# Recognition of a DUF3718 domain-containing protein by a minibinder

The surface covered by the binder combined helices, loops and a stretch of strand. It offered a patch of aliphatic and aromatic side chains, bordered by charged groups and by a loop bearing histidine and asparagine. This surface belonged to a DUF3718 domain-containing protein from Colwelliaceae, and its partner was a 74-residue minibinder. All structures and binding effects described here were computed, and none was measured in a laboratory.

Target sequence: MKTLKALTLASITSVSLFAAFNSSAGMDPYIESALINVCKSAQSDDLGEMRSTIKGYHLNEKTVAMKVVCNGENIINFAENSGAHTTASHLEKRLGSREIVDLAQSYAVNF

Starting binder: QEFYDNYEYIVELIKDDGSVERLYFSTLEKVKIYLEFLDAKDMTVVVYSKDYLDGPYYVEADKKDGIARLIELQ

Modelled complex:
Amino acid sequence: MKTLKALTLASITSVSLFAAFNSSAGMDPYIESALINVCKSAQSDDLGEMRSTIKGYHLNEKTVAMKVVCNGENIINFAENSGAHTTASHLEKRLGSREIVDLAQSYAVNF
Amino acid sequence: QEFYDNYEYIVELIKDDGSVERLYFSTLEKVKIYLEFLDAKDMTVVVYSKDYLDGPYYVEADKKDGIARLIELQ
Repeated sequence: MKTLKALTLASITSVSLFAAFNSSAGMDPYIESALINVCKSAQSDDLGEMRSTIKGYHLNEKTVAMKVVCNGENIINFAENSGAHTTASHLEKRLGSREIVDLAQSYAVNF
Repeated sequence: QEFYDNYEYIVELIKDDGSVERLYFSTLEKVKIYLEFLDAKDMTVVVYSKDYLDGPYYVEADKKDGIARLIELQ
């Protein structure tokens, strides 16, 4: 397949390194890595670092606040229980009025 | 060889400056999960299957929140 040589070119291989990992039953490795890094940045209590991390992955802060579970805790509680009150407060504000997230899934990472 | 087995869907993020970022997913469900997290406010998002084996698809982004939603056509 001629496309294999094109896929080995730097432009594709540099991007697909994160997407090449085959996730057989769980979260896509790219998404999982992104959410782990988001959890760690929230834990750091560095608002600038957390916002840059979320923006760098093109993620929606409201969705992060609503649906990410870090080591068994939603990300806001995870940050608060880590003493990271600045990042937790920011995420709480981004969540806005508490909308009923129906049976929409939470997405959990462990690290 | 493993690259073919590891993806069936391509998500293109087309920024206002014309730059394109591509993400590769093995299943449509993984694309849908990614789109739940995506902030598409300042970009155009295109989803298509490799070799058009599945679809067609287009993505509608909520202008207010930038949340992207995959719209399946028959």

The binder's first helix initially set Phe37 among target Leu35, Thr63, Val64, Val68 and Tyr107. The main chains of binder Phe37 and Asp39 hydrogen-bonded to those of target Asn60 and His58, respectively, while the binder's second strand lay against target Asp28, Tyr30 and Ile31. Each round applied one or more swaps to the best design so far, called the reference.

## The strands facing target His58 and Tyr30

In round 1, the K15F+K32R variant was predicted to engage the target more strongly than the starting design did. On the binder's first strand, Lys15 had only grazed target His58, whereas Phe15 rested against it. Binder Arg32, like the helical lysine it replaced, made no lasting contact. An aromatic ring is a good partner for histidine and probably explained the gain, although neither swap was tested alone. The binder shifted, its Asp65 losing a backbone hydrogen bond with target Asn60. Both swaps were carried forward.

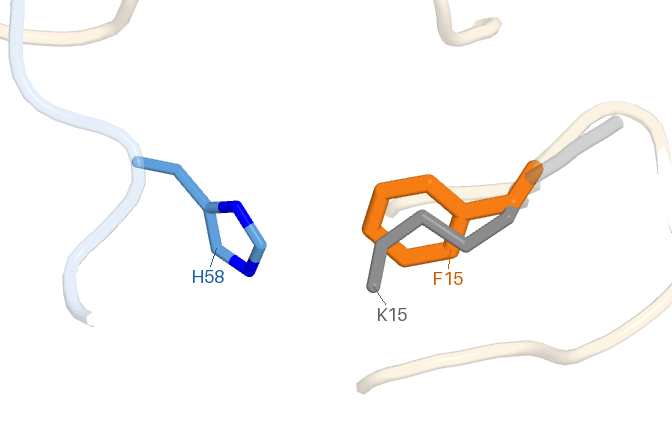
K15F beside target His58, with the old side chain gray, the new one orange and the target blue. Throughout, dashed lines are the polar contacts of just the one model drawn; a bond that most other predictions lack is treated as absent in the text.

For round 2, modelling suggested that E21P+L23Y+E60M+Q74D hindered recognition. On the binder's second strand, Pro21 lost the glutamate's hydrogen bond to target His58, while Tyr23 kept the leucine's contact with target Tyr30. Binder positions 60 and 74 stayed out of contact. In the shifted complex, binder Phe25 left target Ile31 and binder Ile67 met target Asn60. Proline, lacking an amide hydrogen, may also have disturbed the strand.

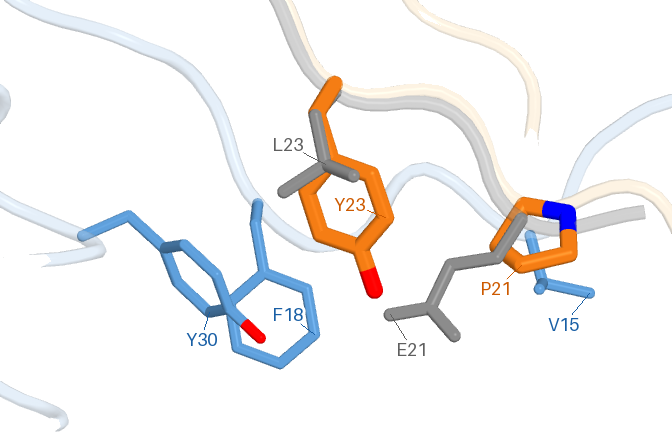
L23Y and E21P with target Val15, Phe18 and Tyr30.

## The first helix and the hydrophobic patch

I33Q, in round 3, left the design a weaker binder by prediction. Gln33 on the binder's helix still leaned on target Tyr107, as isoleucine had, and a shift restored the bond between binder Asp65 and target Asn60. In this setting a polar amide seemed a poorer neighbour for the ring than a hydrocarbon.

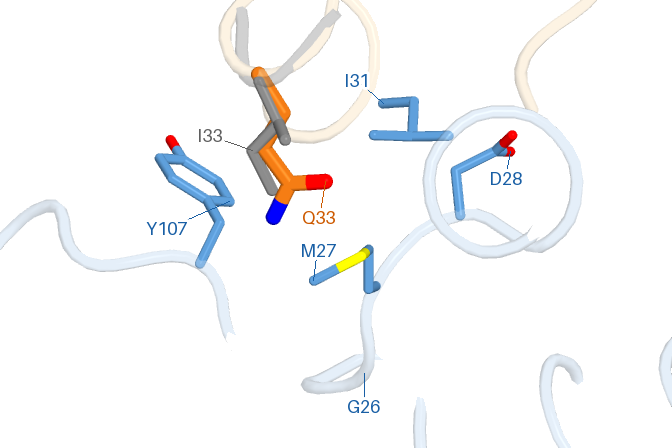
I33Q with target Gly26, Met27, Asp28, Ile31 and Tyr107.

Round 4 set F37L against the reference, and computed binding was about equivalent. Binder Leu37 retained target Leu35, Tyr107 and the main-chain bond to Asn60, but no longer reached Thr63, Val64 or Val68. Binder Glu36 lost its bond to target Thr63, while binder Asp65 regained its own to target Asn60. A smaller hydrophobic group apparently sufficed, but the reference was unchanged.

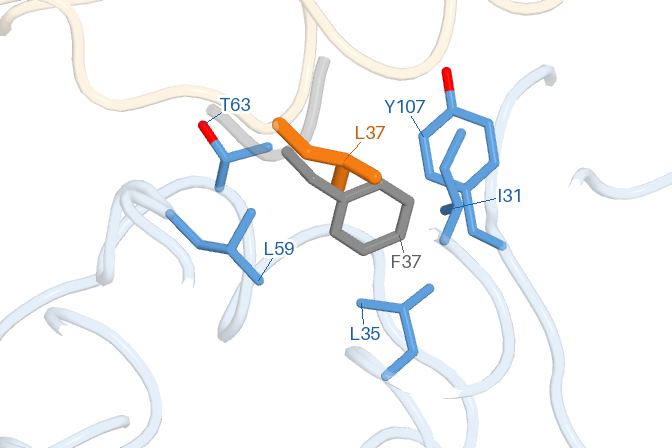
F37L among target Ile31, Leu35, Leu59, Thr63 and Tyr107.

Round 5 introduced L13V+L23M+F37V+L38N, and predicted affinity worsened greatly. In the reference, binder Leu13 had skimmed target His58, binder Leu38 had pressed against it, and binder Leu23 had met target Tyr30. The variant could not be placed reliably, so its contacts were unknown. Valine, short and ill-suited to helices, may have underfilled the space left by binder Phe37.

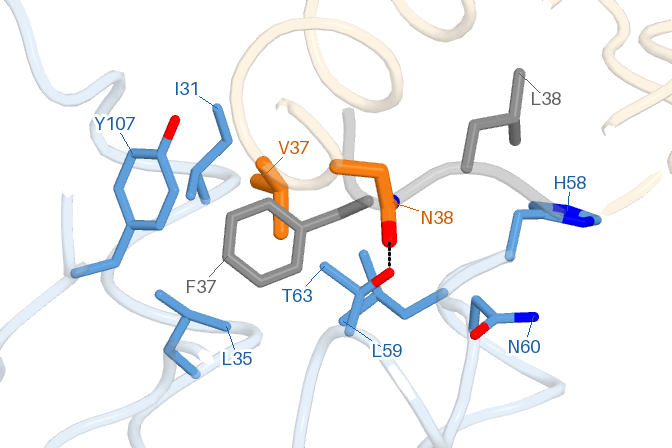
F37V and L38N with target Leu35, His58, Asn60 and Tyr107.

E36V was evaluated in round 6, and the predicted effect was roughly neutral. Binder Glu36 had formed a salt bridge with target Lys67, a hydrogen bond to Tyr107 and a backbone hydrogen bond with Thr63. Valine simply lay against target Lys67. Binder Phe37 also lost target Val64, and the binder's Asp65 bond returned. Exposed polar interactions compete with water, which may explain why they could be traded so cheaply. The swap was not kept.

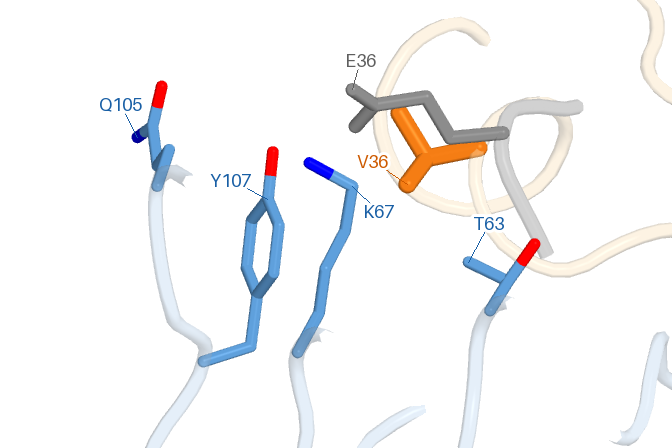
E36V with target Thr63, Lys67, Gln105 and Tyr107.

In round 7, the E36K+F37W variant was predicted to engage the target far less strongly than the reference did. No dependable arrangement emerged. Binder Lys36 would have brought a like charge toward target Lys67, and binder Trp37 may have been too bulky for the patch, but these effects were not separated.

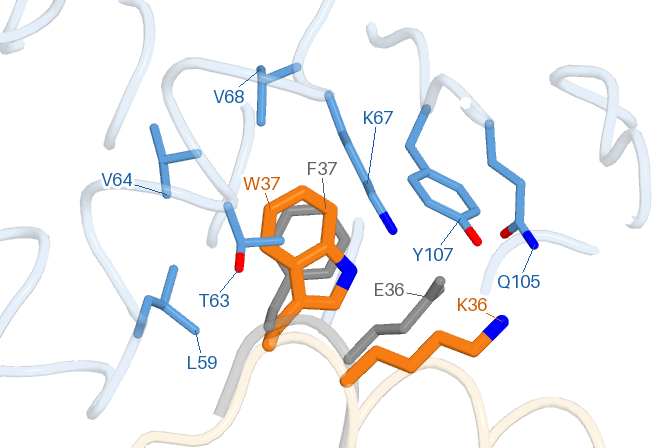
F37W and E36K overlaid on the earlier complex, near target Thr63, Lys67, Val68 and Tyr107.

The calculations for round 8 suggested that F25Y+E36T severely hindered recognition. On the second strand, binder Tyr25 added a hydrogen bond to target Asp28 but gave up Ile31. Binder Thr36 kept the backbone bond with target Thr63 and touched Lys67, without the salt bridge or the bond to Tyr107. New contacts elsewhere, including a salt bridge from binder Asp65 to target Lys62, did not compensate. Since valine had been tolerated at binder position 36, the added hydroxyl of Tyr25 was a plausible but unproven cause.

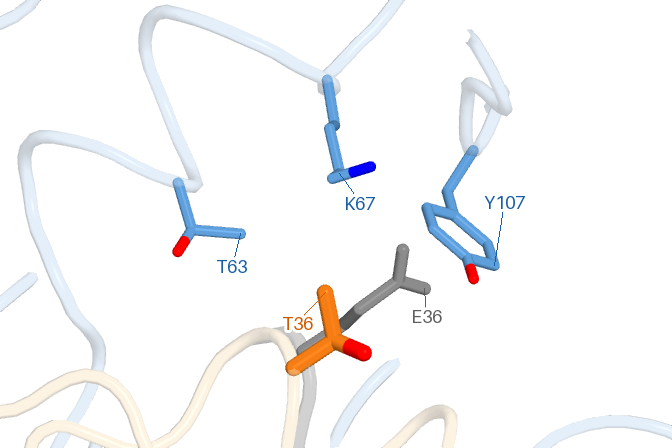
E36T with target Thr63, Lys67 and Tyr107.

L13M+F37S+A61P+K63E, in round 9, left a much weaker predicted binder with no trustworthy placement. Binder Ala61 and Lys63 had made no steady contact, and Leu13 only a marginal one. Serine could hardly replace the hydrophobic surface of binder Phe37, although proline in the fourth strand might also have damaged the fold.

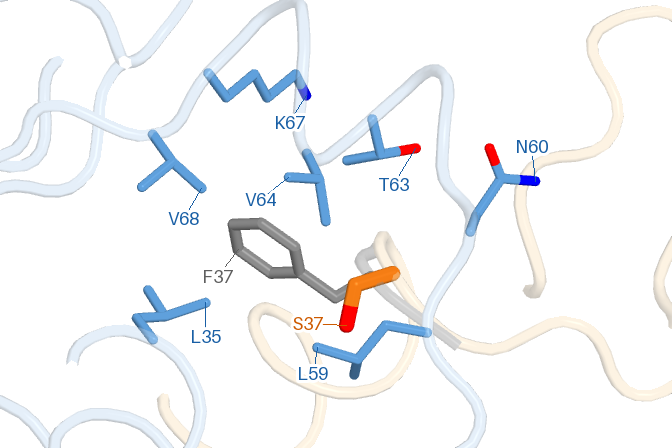
F37S overlaid on the earlier complex, among target Leu35, Thr63, Val64 and Val68.

## Around the target loop from His58 to Asn60

Round 10 compared L23V+E36H+D39E+D65Y with the reference, and modelled binding was far weaker. Binder Val23 still met target Tyr30, while binder His36 exchanged the glutamate's polar bonds for simple contact with target Lys67. In the binder's loops, Glu39 kept its main-chain bond to target His58 and added contact with Leu59 and a hydrogen bond to Asn60. Binder Tyr65, like the aspartate, only brushed target Asn60. The contacts did not explain so large a loss.

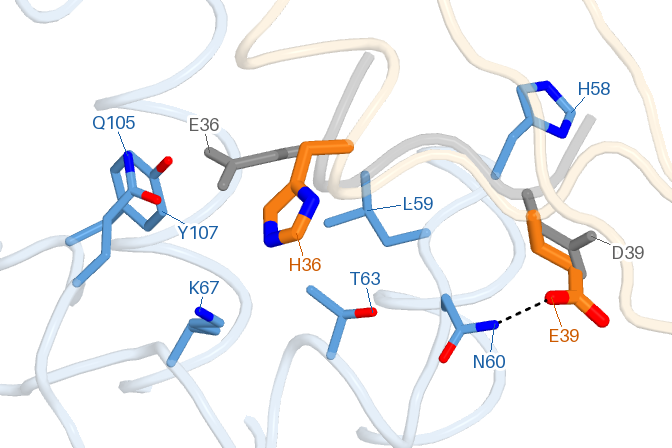
E36H and D39E with target His58, Leu59, Asn60 and Lys67.

Round 11 brought L13T+E21V, and computed affinity fell steeply. Binder Thr13 lost the leucine's faint touch on target His58, and binder Val21 could not supply the glutamate's hydrogen bond. Binder Phe25 also slipped from target Ile31, though binder Asp39 gained target Leu59. As in round 2, losing the Glu21 bond accompanied a decline, suggesting that it helped position the binder's sheet.

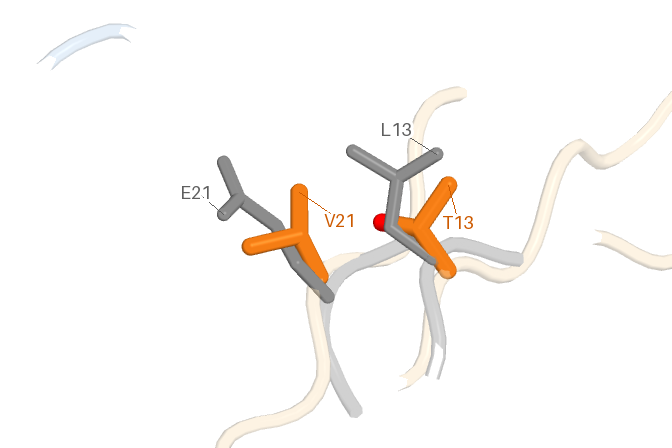
E21V and L13T, with no target residue near enough to be drawn.

L13I was assessed alone in round 12, and the prediction was unfavorable. Binder Ile13 lost the slight contact with target His58, and the complex shifted. So small a contact scarcely explained the result; branching nearer the backbone may have altered the binder's own packing.

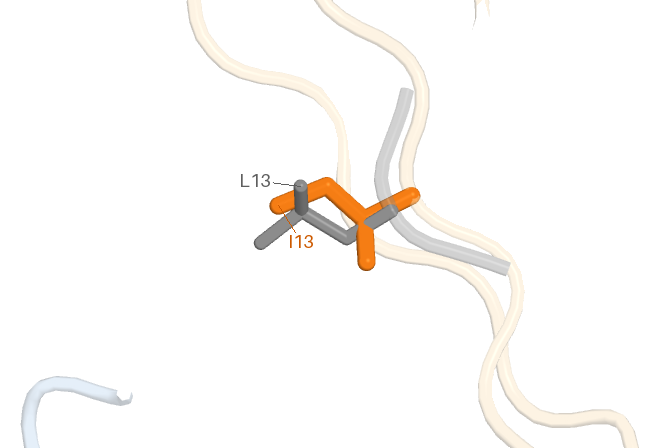
L13I, with no target residue close enough to appear.

In round 13, the I67F variant was predicted to engage the target more strongly than the reference did. On the binder's fifth strand, Ile67 had made no persistent contact, but Phe67 reached target Asn60 and Lys62. The larger ring probably extended the interface by covering an amide and the hydrocarbon part of a lysine. The binder's Asp65 bond also returned, as it had in several variants that brought no benefit. I67F joined the reference.

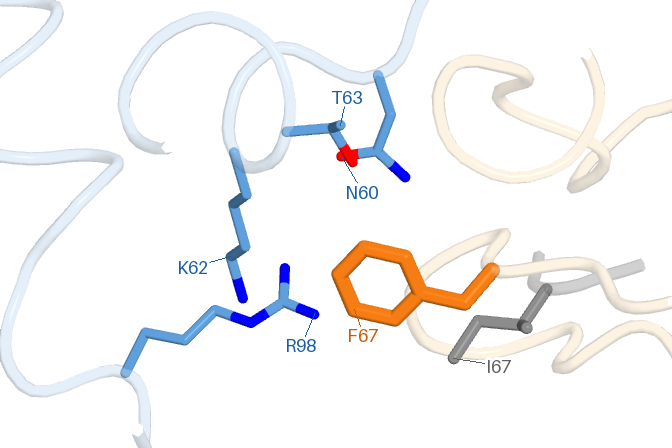
I67F with target Asn60, Lys62, Thr63 and Arg98.

## The helix face toward target Asp28 and Tyr107

For round 14, the model suggested that F15R+L23I+K30F+D39P greatly hindered recognition, and it gave no reliable geometry. Binder Phe15, Leu23 and Lys30 had touched target His58, Tyr30 and Asp28, respectively. Loss of the Phe15 ring could have mattered, as could proline at binder position 39, whose main chain had bonded to target His58.

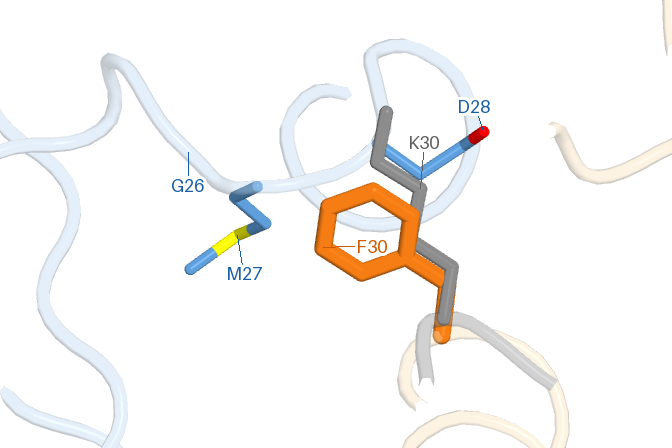
K30F overlaid on the earlier complex, beside target Gly26, Met27 and Asp28.

Y34R+E36R+L38I+D65G, in round 15, left the design a far weaker binder by prediction, again without a credible placement. Arginine replaced both binder Tyr34, which had covered the nonpolar target Ile31, and binder Glu36, the partner of target Lys67. Positive charge seemed unsuitable at either site, though the loop swaps might also have disrupted contacts with target His58 and Asn60.

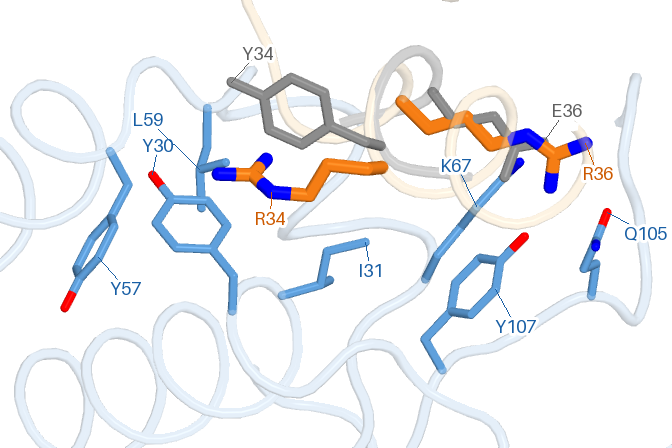
E36R and Y34R overlaid on the earlier complex, near target Ile31, Tyr57, Lys67 and Tyr107.

Round 16 weighed E21K+I33E+K63T+F67V against the reference, and expected binding was much weaker. Binder Lys21 lay against target Tyr30 instead of bonding to His58, and binder Val67 fell short of target Asn60 and Lys62. Binder Glu33 gained a hydrogen bond to target Tyr107, while binder Thr63 remained out of contact. Binder Leu13, Lys30 and Asp65 also lost interactions. Loosening around the target's His58 loop was a likely contributor.

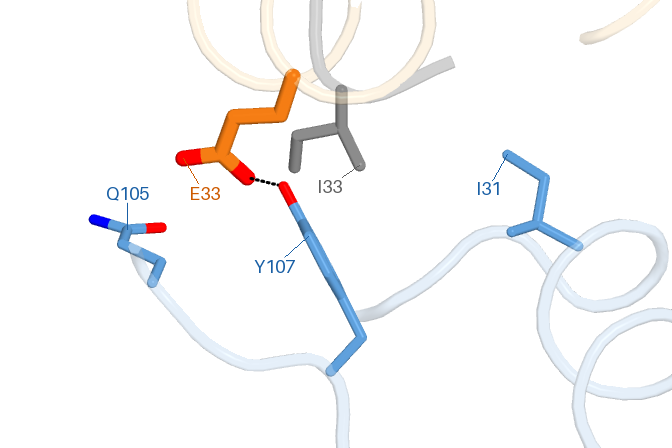
I33E with target Ile31, Gln105 and Tyr107.

Round 17 introduced K30Y+I33Q, and predicted affinity was approximately maintained. Where binder Lys30 had touched only target Asp28, the tyrosine also met target Met27 and hydrogen-bonded to the backbone of Ala25. Binder Gln33 stayed against target Tyr107 and bonded to the backbone of Gly26 and Asp28, as it had not in round 3. The tyrosine may have offset the glutamine's earlier cost, although the reference had also changed since then. The pair was not adopted in this round.

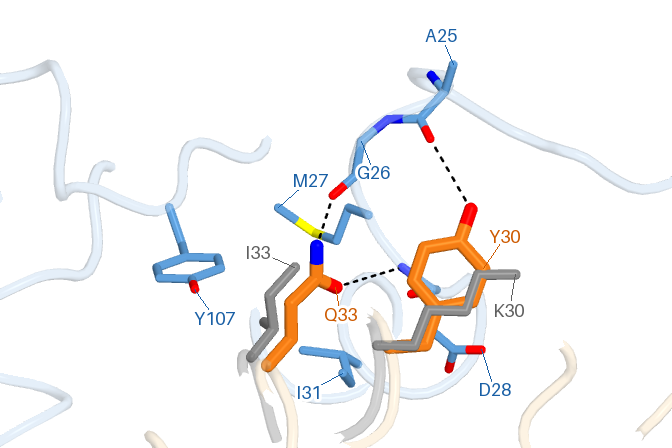
K30Y and I33Q with target Ala25, Gly26, Met27, Asp28 and Tyr107.

K30Y+I33Q+E36D+F37L was evaluated in round 18, and the prediction was favorable. Binder Tyr30 and Gln33 repeated their round 17 contacts, except for the bond to target Ala25. Binder Asp36 lost the bond with target Thr63 but kept the Lys67 salt bridge and the hydrogen bond to Tyr107, against which it now also rested. Binder Leu37 held target Leu35, Tyr107 and Asn60 while releasing Thr63 and Val68, and binder Tyr34 gained a hydrogen bond to the backbone of target Tyr57. Comparison with round 17 pointed to E36D+F37L jointly, perhaps because shorter side chains let the helix seat more closely. All four swaps were kept.

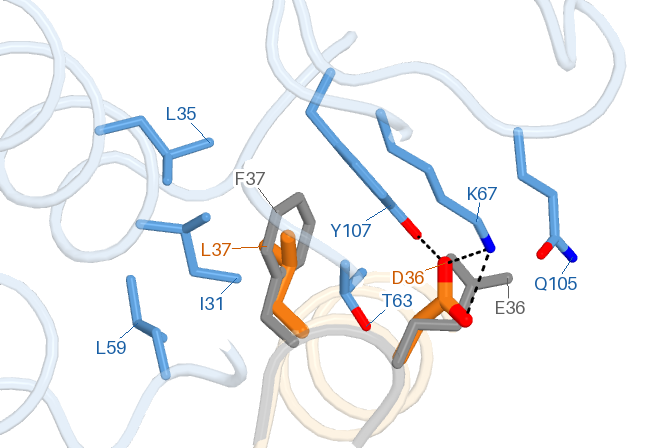
F37L and E36D with target Leu35, Thr63, Lys67 and Tyr107.

## The interface as a whole

The best design came from round 18 and carried K15F+K30Y+K32R+I33Q+E36D+F37L+I67F. Its predicted binding was far better than that of the starting design, and its interface was modelled with confidence.

Final binder: QEFYDNYEYIVELIFDDGSVERLYFSTLEYVRQYLDLLDAKDMTVVVYSKDYLDGPYYVEADKKDGFARLIELQ

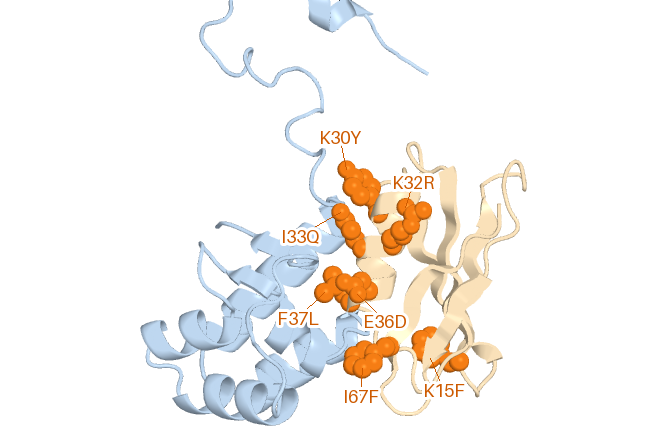
The final complex, with the target pale blue, the binder pale orange and side chains that differ from the start as orange spheres.

The predictions favored a binder with leucine or phenylalanine at position 37, facing target Leu35 and Tyr107, and with main-chain bonds from positions 37 and 39 to the target's His58 loop. Around that loop they favored phenylalanine at binder position 67 and probably 15, with Leu13 and the hydrogen-bonding Glu21 retained. Along the binder's helix, aromatic Tyr30, polar Gln33, short acidic Asp36 and Leu37 were favored as a set, although the acid at position 36 had proved replaceable by valine.

The predictions disfavored L13I and I33Q as lone swaps. On the less certain evidence of combined swaps, they also argued against positive charge at binder positions 34 and 36, small or very bulky residues at 37, tyrosine at 25, and proline in the strands or at 39.